The target is an SprT-like domain-containing protein from Oenococcus.

Target sequence: MTAISNGQLKALVERLSTTYFHLSFGRAVKFNNHLRSTGGRVVFPKSGRQILESKIYMEINPKLDDKDLPGIVKHELAHYYIYLHKGLHRENDRDFQALLKKLGAPRYSPLHTRQKSFYLYECNGPQCHKYLRNRRINLRKMRCSIDGATLKLVSERHLK

Starting minibinder sequence: MSVRELLERAARQNPLFELTDDGRVESVIEVREGFPVDELADVLVRVARRFARRRGRRRVRLQFSTPDGVRWIYDYPVQ

Predicted structure:
């Protein structure tokens, strides 16, 4: 769990951007406590096909330890600067991977952990589509993407 | 190829649609490593827009998650 504030995070991001990329990041940065195993992300909002450049922002998972923050921030900055160079790309992009290696940035979140609970849901449609989740879902809001039906919890398992 | 078959190839588990309080339909999709997300998004946005229209929702958001974290958010008006 990180101890730094949003303001300190902003300062860290700017320091790493200027140190490793010689450019200011300049975009919004915040912690997002809804992130799960993801260490961070850069969000590229779209309208139609167009990315809204002024609305690009970075989010960091506050569950990261302070020691892991610099590596995760460098990973997300690498996404941003590769985007500026050649546009959107996937994690396996050769230029992005080479950049991560040069920066000494991790490829994977340190927050990846073994799942301890599993919840099996079925949709109430005629085909009874199944959904395995690692946490309870909001049955009032959630719907089957295949047939639009509501869901019910049919079993749960908790591993120790 | 059906949407279900595409999802089985592309995603680690079938997505769910969430009816948000601010009038969107959202879906978080866990994607298999290396799968081309834009192709999956093209198919899912059509499905999600149709679903959203039936429920009077104005926007769709697709959020793709990989084993190492979420990297892509696609946000579209329903047309």
């Amino acid at each position: 769990m990180t101890a730094i504030s949003n303001g300190q995070l902003k300062a860290l991001v700017e320091r790493l951007s200027t140190t490793y990329f010689h450019l200011s990041f300049g975009r919004a940065v915040k912690f997002n406590n809804h992130l799960r195993s993801t260490g961070g992300r850069v969000v590229f909002p779209k309208s139609g096909r167009q990315i809204l450049e002024s609305k690009i922002y970075m989010e960091i998972n506050p569950k990261l330890d302070d020691k892991d923050l610099p590596g995760i921030v460098k990973h997300e900055l690498a996404h941003y600067y590769i985007y500026l160079h050649k546009g959107l790309h996937r994690e396996n992009d050769r230029d992005f991977q080479a950049l991560l290696k040069k920066l000494g940035a991790p490829r994977y979140s340190p927050l990846h952990t073994r799942q301890k609970s599993f919840y099996l849901y079925e949709c109430n449609g005629p085909q009874c589509h199944k959904y395995l989740r690692n946490r309870r879902i909001n049955l009032r809001k959630m719907r089957c993407s295949i047939d639009g039906a509501t869901l019910k919890l049919v079993s749960e398992r908790h591993l120790k | 190829m059906s949407v279900r078959e595409l999802l089985e190839r592309a995603a680690r588990q079938n997505p769910l649609f969430e009816l948000t309080d601010d009038g969107r339909v959202e879906s978080v999709i866990e994607v298999r490593e290396g799968f081309p997300v834009d192709e999956l998004a093209d198919v899912l946005v059509r499905v999600a827009r149709r679903f959203a229209r039936r429920r009077g929702r104005r926007r769709v958001r697709l959020q793709f998650s990989t084993p190492d974290g979420v990297r892509w958010i696609y946000d579209y008006p329903v047309q």

All structures and binding outcomes described here are computed predictions, not measurements.

Under the R46E+R71L variant, interaction with the target is predicted to be disfavoured relative to the starting design. The mutations remove two positive charges from the binder, at Arg46 in helix 2 and Arg71 in strand 4. Neither design has a reliably placed interface, so contacts cannot explain the difference. The starting design remains the template, the design on which the next step builds.

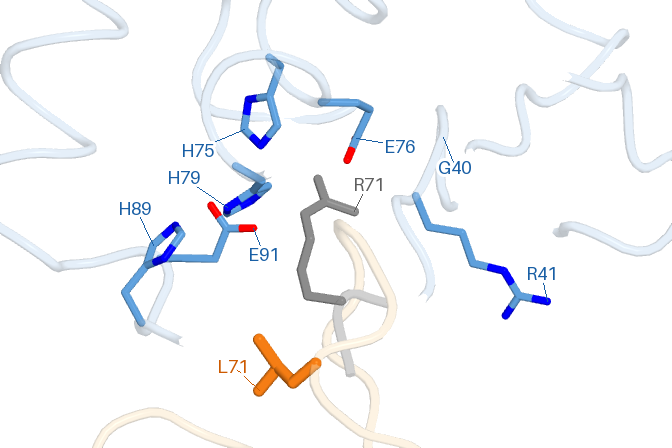
R71L near target Arg41, His75 and His79, with the old side chain in gray, the new one in orange and target residues in blue. Only one of the repeated predictions is pictured each time, with dashes for its possible hydrogen bonds; only those that persist from model to model count as bonds in the text.

Bearing L16Q+L19D+P36Q+Q63E, the binder is predicted to bind less strongly. Polar side chains replace its loop residues Leu16 and Pro36 and its strand 1 residue Leu19, and strand 3 gains an acid. The binding mode stays unresolved, leaving no contacts to interpret, and the template is unchanged.

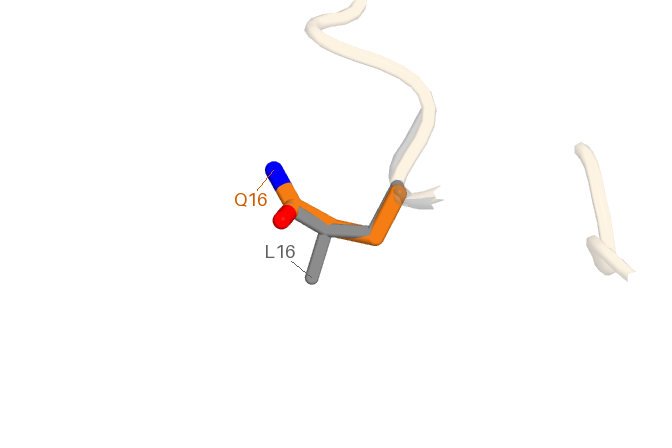
L16Q, with the old binder laid onto the new pose and no target residue close enough to be drawn.

The Q13N+R55H+W72Y+I73E variant, also built from the starting design, is predicted to be by far the stronger binder. A defined interface appears. In binder strand 4, Glu73 forms backbone hydrogen bonds with target Phe44 and Lys46 and also hydrogen-bonds to target Tyr57, whose hydroxyl suits a carboxylate better than an isoleucine. Binder Tyr72 rests against target Phe44, Lys46, Ile51 and Leu88. The binder's Asn13 only grazes target Arg133, and its His55 makes no lasting contact. Strand pairing plausibly anchors the complex, although no single mutation can be credited. This variant becomes the template.

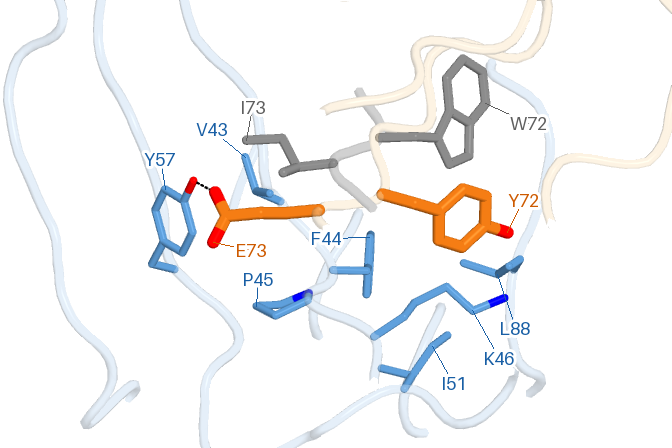
I73E and W72Y beside target Phe44, Lys46, Ile51, Tyr57 and Leu88.

Applied to the new template, F17M+D42S+R71L+E73N is predicted to disfavour binding strongly. In the template, binder Phe17 pairs its backbone with target Arg143, and Asp42 in binder helix 2 forms a salt bridge with target Arg49. Binder Arg71 lies against target Arg41 and Val43 and pairs with Phe44. The variant has no dependable pose. Removing two acids that face a basic target segment may contribute, and the template is kept.

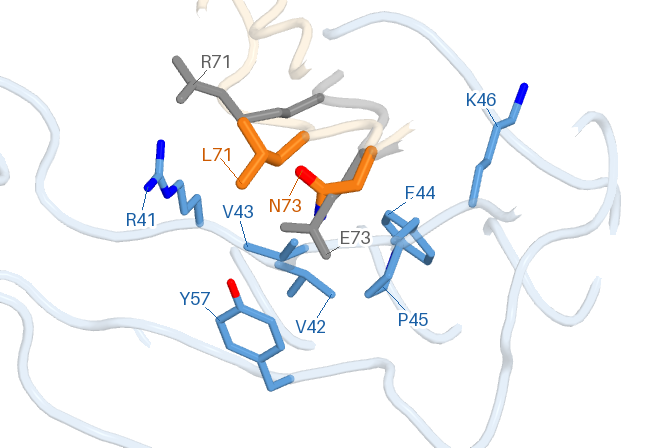
E73N and R71L along target Arg41 to Lys46, with Tyr57 nearby.

On first inspection, Y74D+Y76N seems to hurt predicted binding severely. Both tyrosines belong to binder strand 4, where Tyr74 lies against target Lys46 and Tyr76 hydrogen-bonds to the backbone of target Gly48. With the shorter polar residues, the complex is no longer well defined. An aspartate could in principle attract Lys46, but that evidently does not make up for losing both rings. Neither mutation is retained.

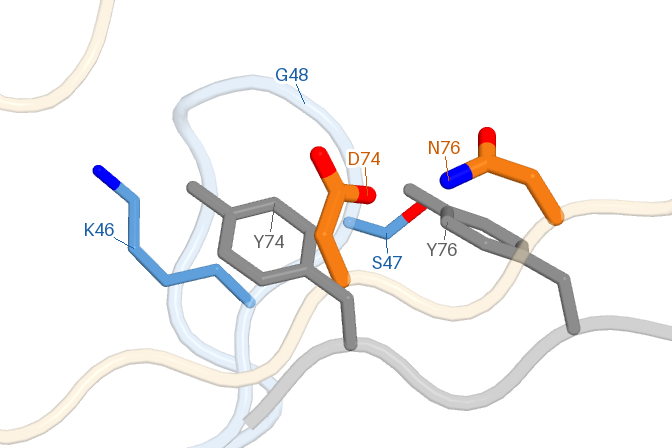
Y76N and Y74D next to target Lys46, Ser47 and Gly48.

With N14A+F17Y+E33W+Y76L, the binder may well bind far less avidly. In the template, binder Asn14 contacts target Tyr131 and makes a backbone hydrogen bond to Arg133, binder Phe17 touches target Ser145, and binder Glu33 merely brushes target Arg90. The mutations remove polar groups at positions 14 and 76 and add bulk at 17 and 33. The pose becomes uncertain, the cause cannot be assigned, and the template stands.

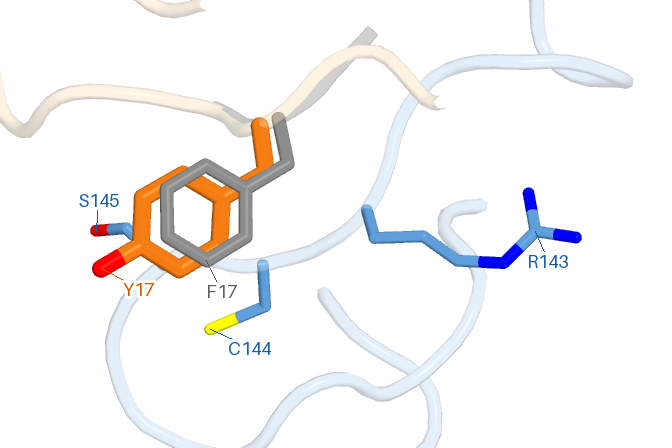
F17Y beside target Arg143, Cys144 and Ser145.

Under L16Q+E18V+D68P+E73D, the modelled interaction is heavily disfavoured. Binder Leu16 had nestled among target Tyr131, Arg133, Met142 and Leu151, a largely nonpolar site that glutamine should suit poorly. Binder Glu18 had touched target Met142, and binder Asp68 had formed a salt bridge with target Arg90. Aspartate at binder position 73 keeps the charge but shortens the reach. No reliable interface remains, and the variant is set aside.

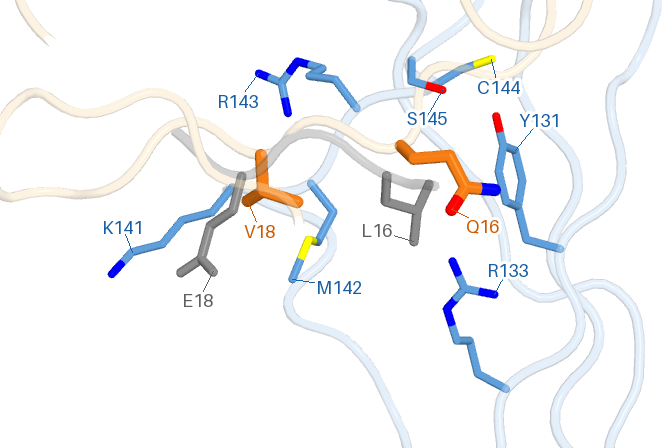
L16Q and E18V near target Tyr131, Arg133 and Met142, with the variant laid onto the earlier pose.

Bearing L16Q+D38W+D42G+Y74K, the binder is expected to bind much less strongly. Its helix 2 gives up Asp38 and Asp42, which formed salt bridges with target Lys46 and Arg49, respectively. Binder position 74 brings a positive charge to where tyrosine met target Lys46, and position 16 again turns polar. Any of these could explain why the complex loses definition. The template is unchanged.

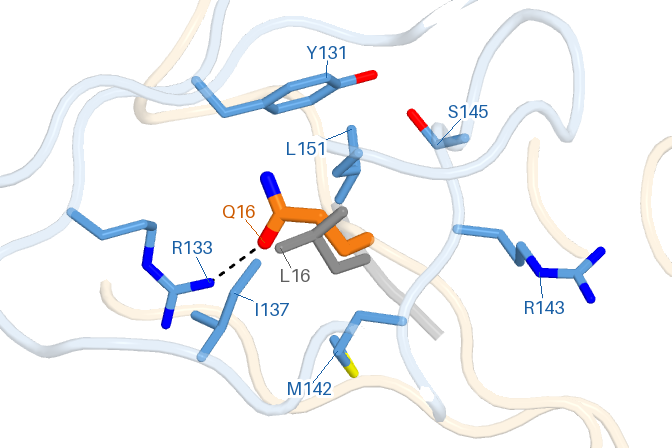
L16Q among target Tyr131, Arg133, Met142 and Leu151.

The N13A+L16K+D42G+Y76L variant is predicted to be a far weaker binder than the template. Binder Asn13 has little contact to lose, but Lys16 puts a charge into the nonpolar site beside target Arg133. The side chains that bonded to target Arg49 and Gly48 are also removed, and glycine may loosen binder helix 2. The variant cannot be placed with confidence and is dropped.

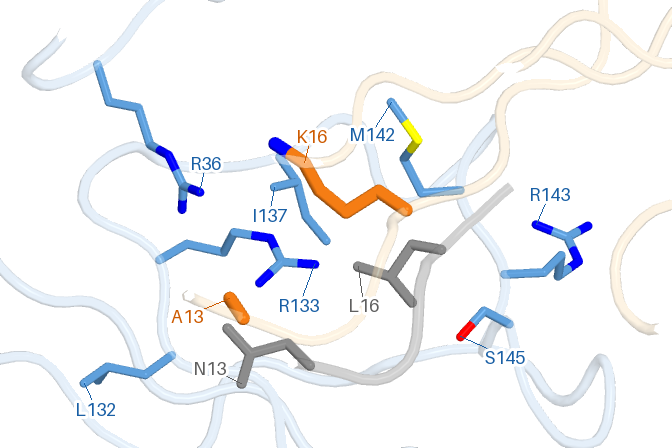
L16K and N13A near target Leu132, Arg133, Ile137 and Met142.

Applied alone to the template, L16Y is predicted to disfavour binding sharply. The fit of binder Leu16 against target Tyr131, Arg133, Met142 and Leu151 gives way to an unresolved complex, and here one mutation is responsible. The site appears to need a compact aliphatic side chain, since tyrosine is larger, more rigid and hydroxylated. The glutamine and lysine variants are consistent with this reading. Leucine stays.

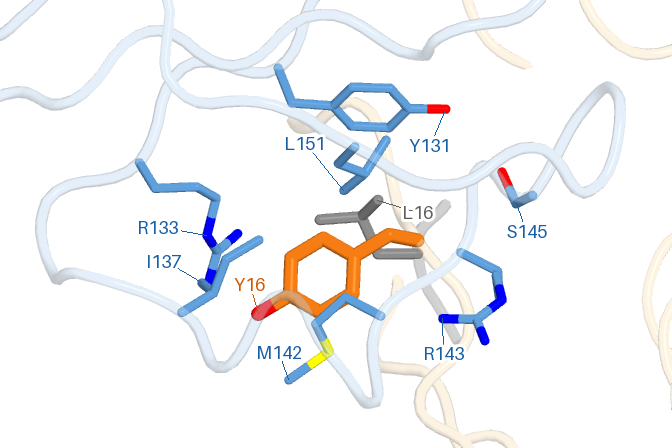
L16Y surrounded by target Tyr131, Arg133, Ile137, Met142 and Leu151.

At first sight, P15H+E18Q+L19F+E73Y appears to damage predicted binding greatly. In the template, binder Pro15 makes a backbone hydrogen bond to target Ser145, while binder Leu19 pairs with target Lys141 and leans on Arg143. Larger rings at binder positions 15, 19 and 73 may crowd these closely paired backbones, and two negative charges are lost. No trustworthy pose remains to test this, and the template is retained.

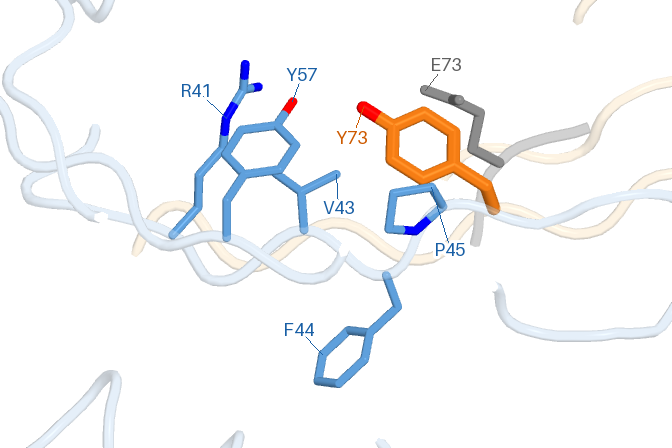
E73Y beside target Val43, Phe44, Pro45 and Tyr57.

With Y72R, the binder may well bind much less avidly. The ring of binder Tyr72 covered target Phe44, Ile51 and Leu88 and touched Lys46, whereas the arginine variant has no settled binding mode. A flexible cation is probably a poor match for a hydrophobic patch bordered by lysine. This single mutation points to a need for an aromatic group here, and it is not carried forward.

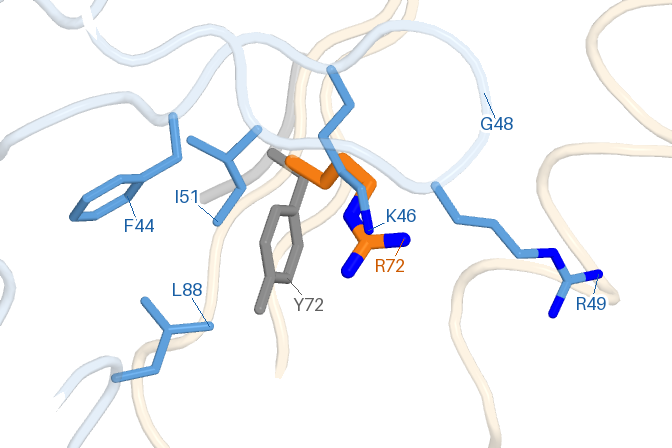
Y72R near target Phe44, Lys46, Ile51 and Leu88, with the variant laid onto the earlier pose.

Under D68S+Y72W, interaction with the target is predicted to be favoured. Binder position 68, in a loop, trades its salt bridge to target Arg90 for backbone hydrogen bonds to target His75 and His79. Binder Trp72, the starting residue restored, contacts target Phe44, Lys46 and Tyr83. Binder Gly69 now pairs with target Val42 and binder Tyr74 hydrogen-bonds to target Lys46, although the bond from binder Tyr76 to target Gly48 is lost. The longer strand pairing may explain the gain, which belongs to the two mutations jointly. Both enter the template.

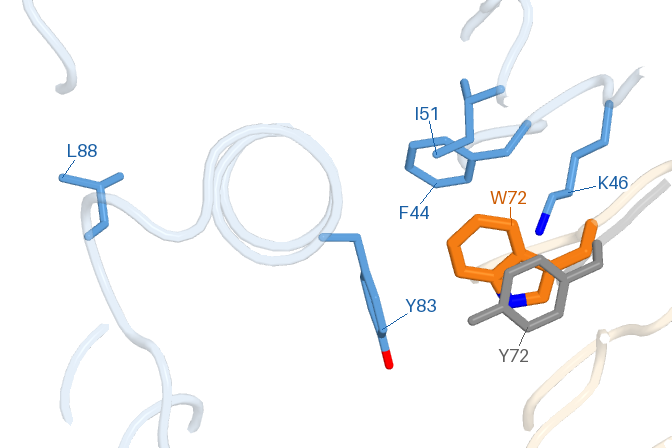
Y72W against target Phe44, Lys46, Ile51, Tyr83 and Leu88.

Bearing N13W, the binder is predicted to bind more strongly still. Where the small loop asparagine scarcely reached target Arg133, the indole lies across target Leu132, Arg133 and Asn134. Binder Glu18 also gains contact with target Lys141. The broad ring probably buries surface that asparagine left exposed, and the benefit can be assigned to this mutation. Trp13 joins the template.

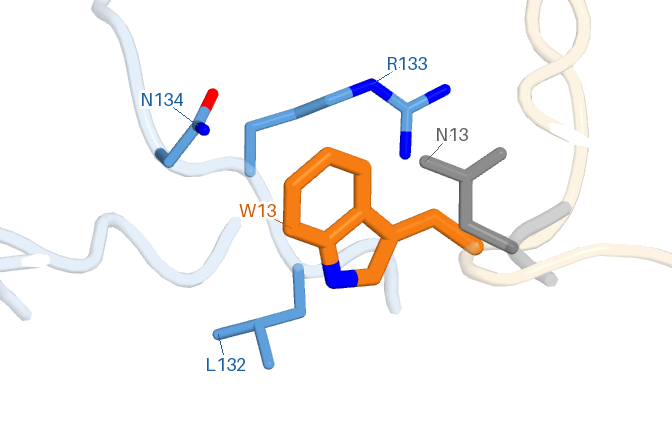
N13W alongside target Leu132, Arg133 and Asn134.

The D38E+R71L variant, built on this template, is predicted to be the weaker binder. Binder Glu38 loses the salt bridge to target Lys46 despite keeping its charge. Binder Leu71 relieves the like-charge approach to target Arg41 and still touches Val43, but it no longer contacts Arg41. Backbone bonds from binder positions 69 and 71 to target Val42 also disappear. These losses apparently outweigh the relief and a new contact between binder Arg4 and target Ile146. The template is kept.

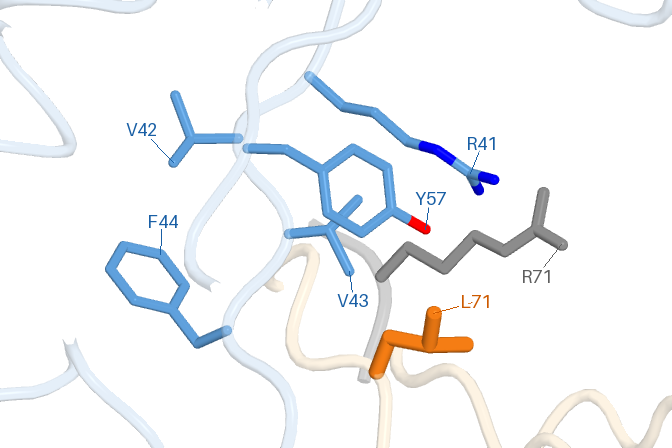
R71L beside target Arg41, Val42, Val43 and Phe44.

Applied to the template, L16N+F17I is predicted to disfavour binding markedly. Binder Leu16 had contacted target Tyr131, Arg133 and Leu151, and binder Phe17 had paired with target Arg143. The variant lacks a credible pose. A small polar amide fits the pattern of poor substitutes for Leu16, though the branched isoleucine may also disturb the loop. Neither mutation is adopted.

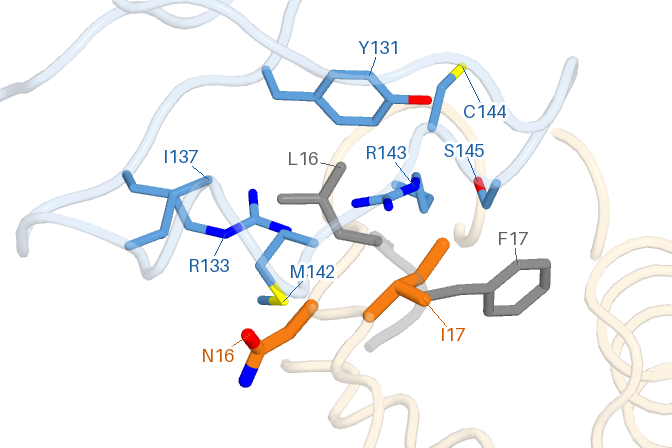
L16N and F17I near target Tyr131, Arg133, Arg143 and Ser145, with the variant laid onto the earlier pose.

On a first reading, N14D+V45A+Q63N+S65D seems to help predicted binding. In binder strand 3, Asp65 forms a salt bridge with target Arg41, where serine had no stable contact. Binder Asp14 preserves the contacts with target Tyr131 and Arg133, while binder positions 45 and 63 still make no steady contact. Binder Asp75 gains a backbone bond to target Lys46, and binder Trp72 loses touch with target Tyr83. The salt bridge is a plausible contributor but is not tested alone. All four mutations pass into the template.

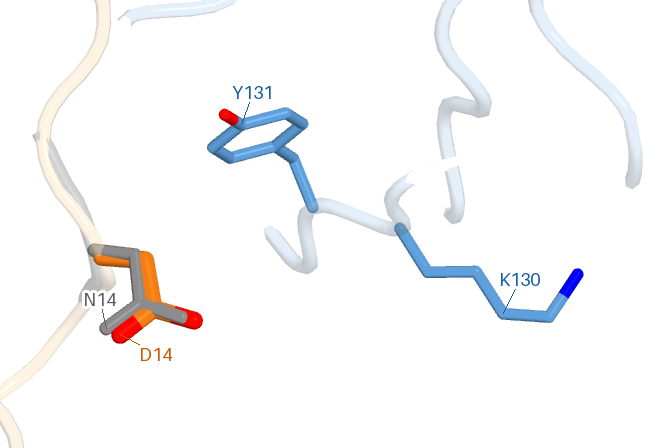
N14D next to target Lys130 and Tyr131.

With D65E, the binder may well bind about as avidly as before. The longer acid keeps the salt bridge to target Arg41, suggesting that charge matters more than length here. Binder Trp72 gains contact with target Lys46, while binder Asp75 loses its backbone bond to that residue. The template keeps Asp65.

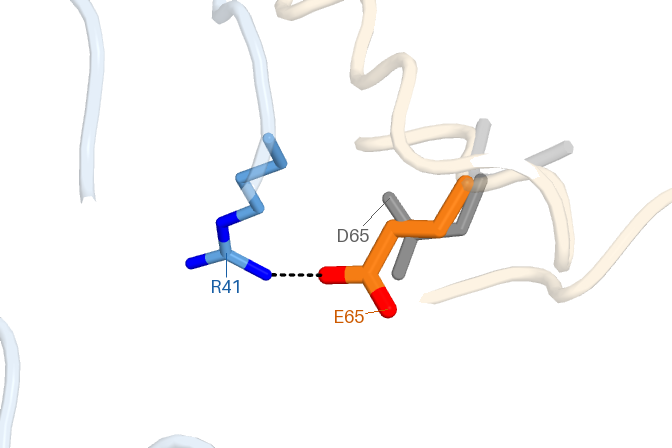
D65E facing target Arg41.

The best design is therefore the template that took up N14D+V45A+Q63N+S65D. It differs from the start by Q13W+N14D+V45A+R55H+Q63N+S65D+D68S+I73E, has a confidently modelled interface and is predicted to bind far better.

Final sequence: MSVRELLERAARWDPLFELTDDGRVESVIEVREGFPVDELADVLARVARRFARRHGRRRVRLNFDTPSGVRWEYDYPVQ

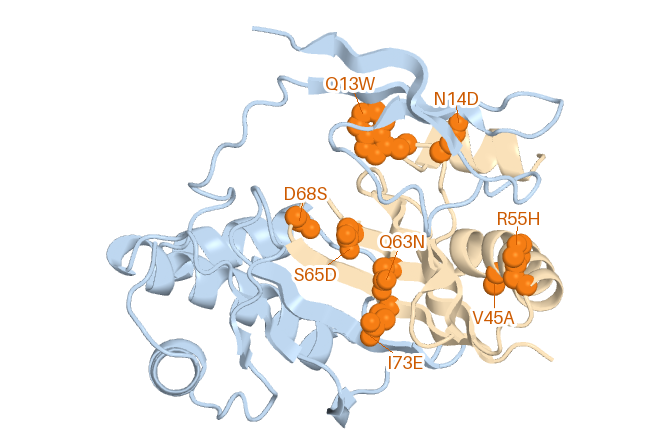
The whole final complex, with the target in pale blue, the binder in pale orange and side chains that differ from the start as orange spheres.

The predictions favour a binder that grips this target at two sites. At one, binder residues 69 to 75 pair through their backbone with target Val42, Phe44 and Lys46. Position 72 needs an aromatic side chain, tryptophan or tyrosine, over target Phe44 and Ile51. The best design also holds Ser68 near target His75 and His79, along with Arg71, Glu73 and Tyr74, although their individual contributions were not isolated. At the other site, binder residues 13 to 19 lie along target Tyr131 to Asn134 and Lys141 to Ser145. Here the predictions favour a broad ring at position 13 and leucine at position 16, with Phe17 and Leu19 supplying backbone pairing.

Around these sites, acids complement the target's basic residues: binder Asp21 meets target Lys141, Asp38 meets Lys46, Asp42 meets Arg49, and either aspartate or glutamate at 65 meets Arg41. The predictions argue against tyrosine at binder position 16 and arginine at 72. On the weaker evidence of combined mutations, they also argue against polar residues at 16, removing the helix 2 acids, and replacing Arg71 with leucine, even though that arginine sits near a like charge.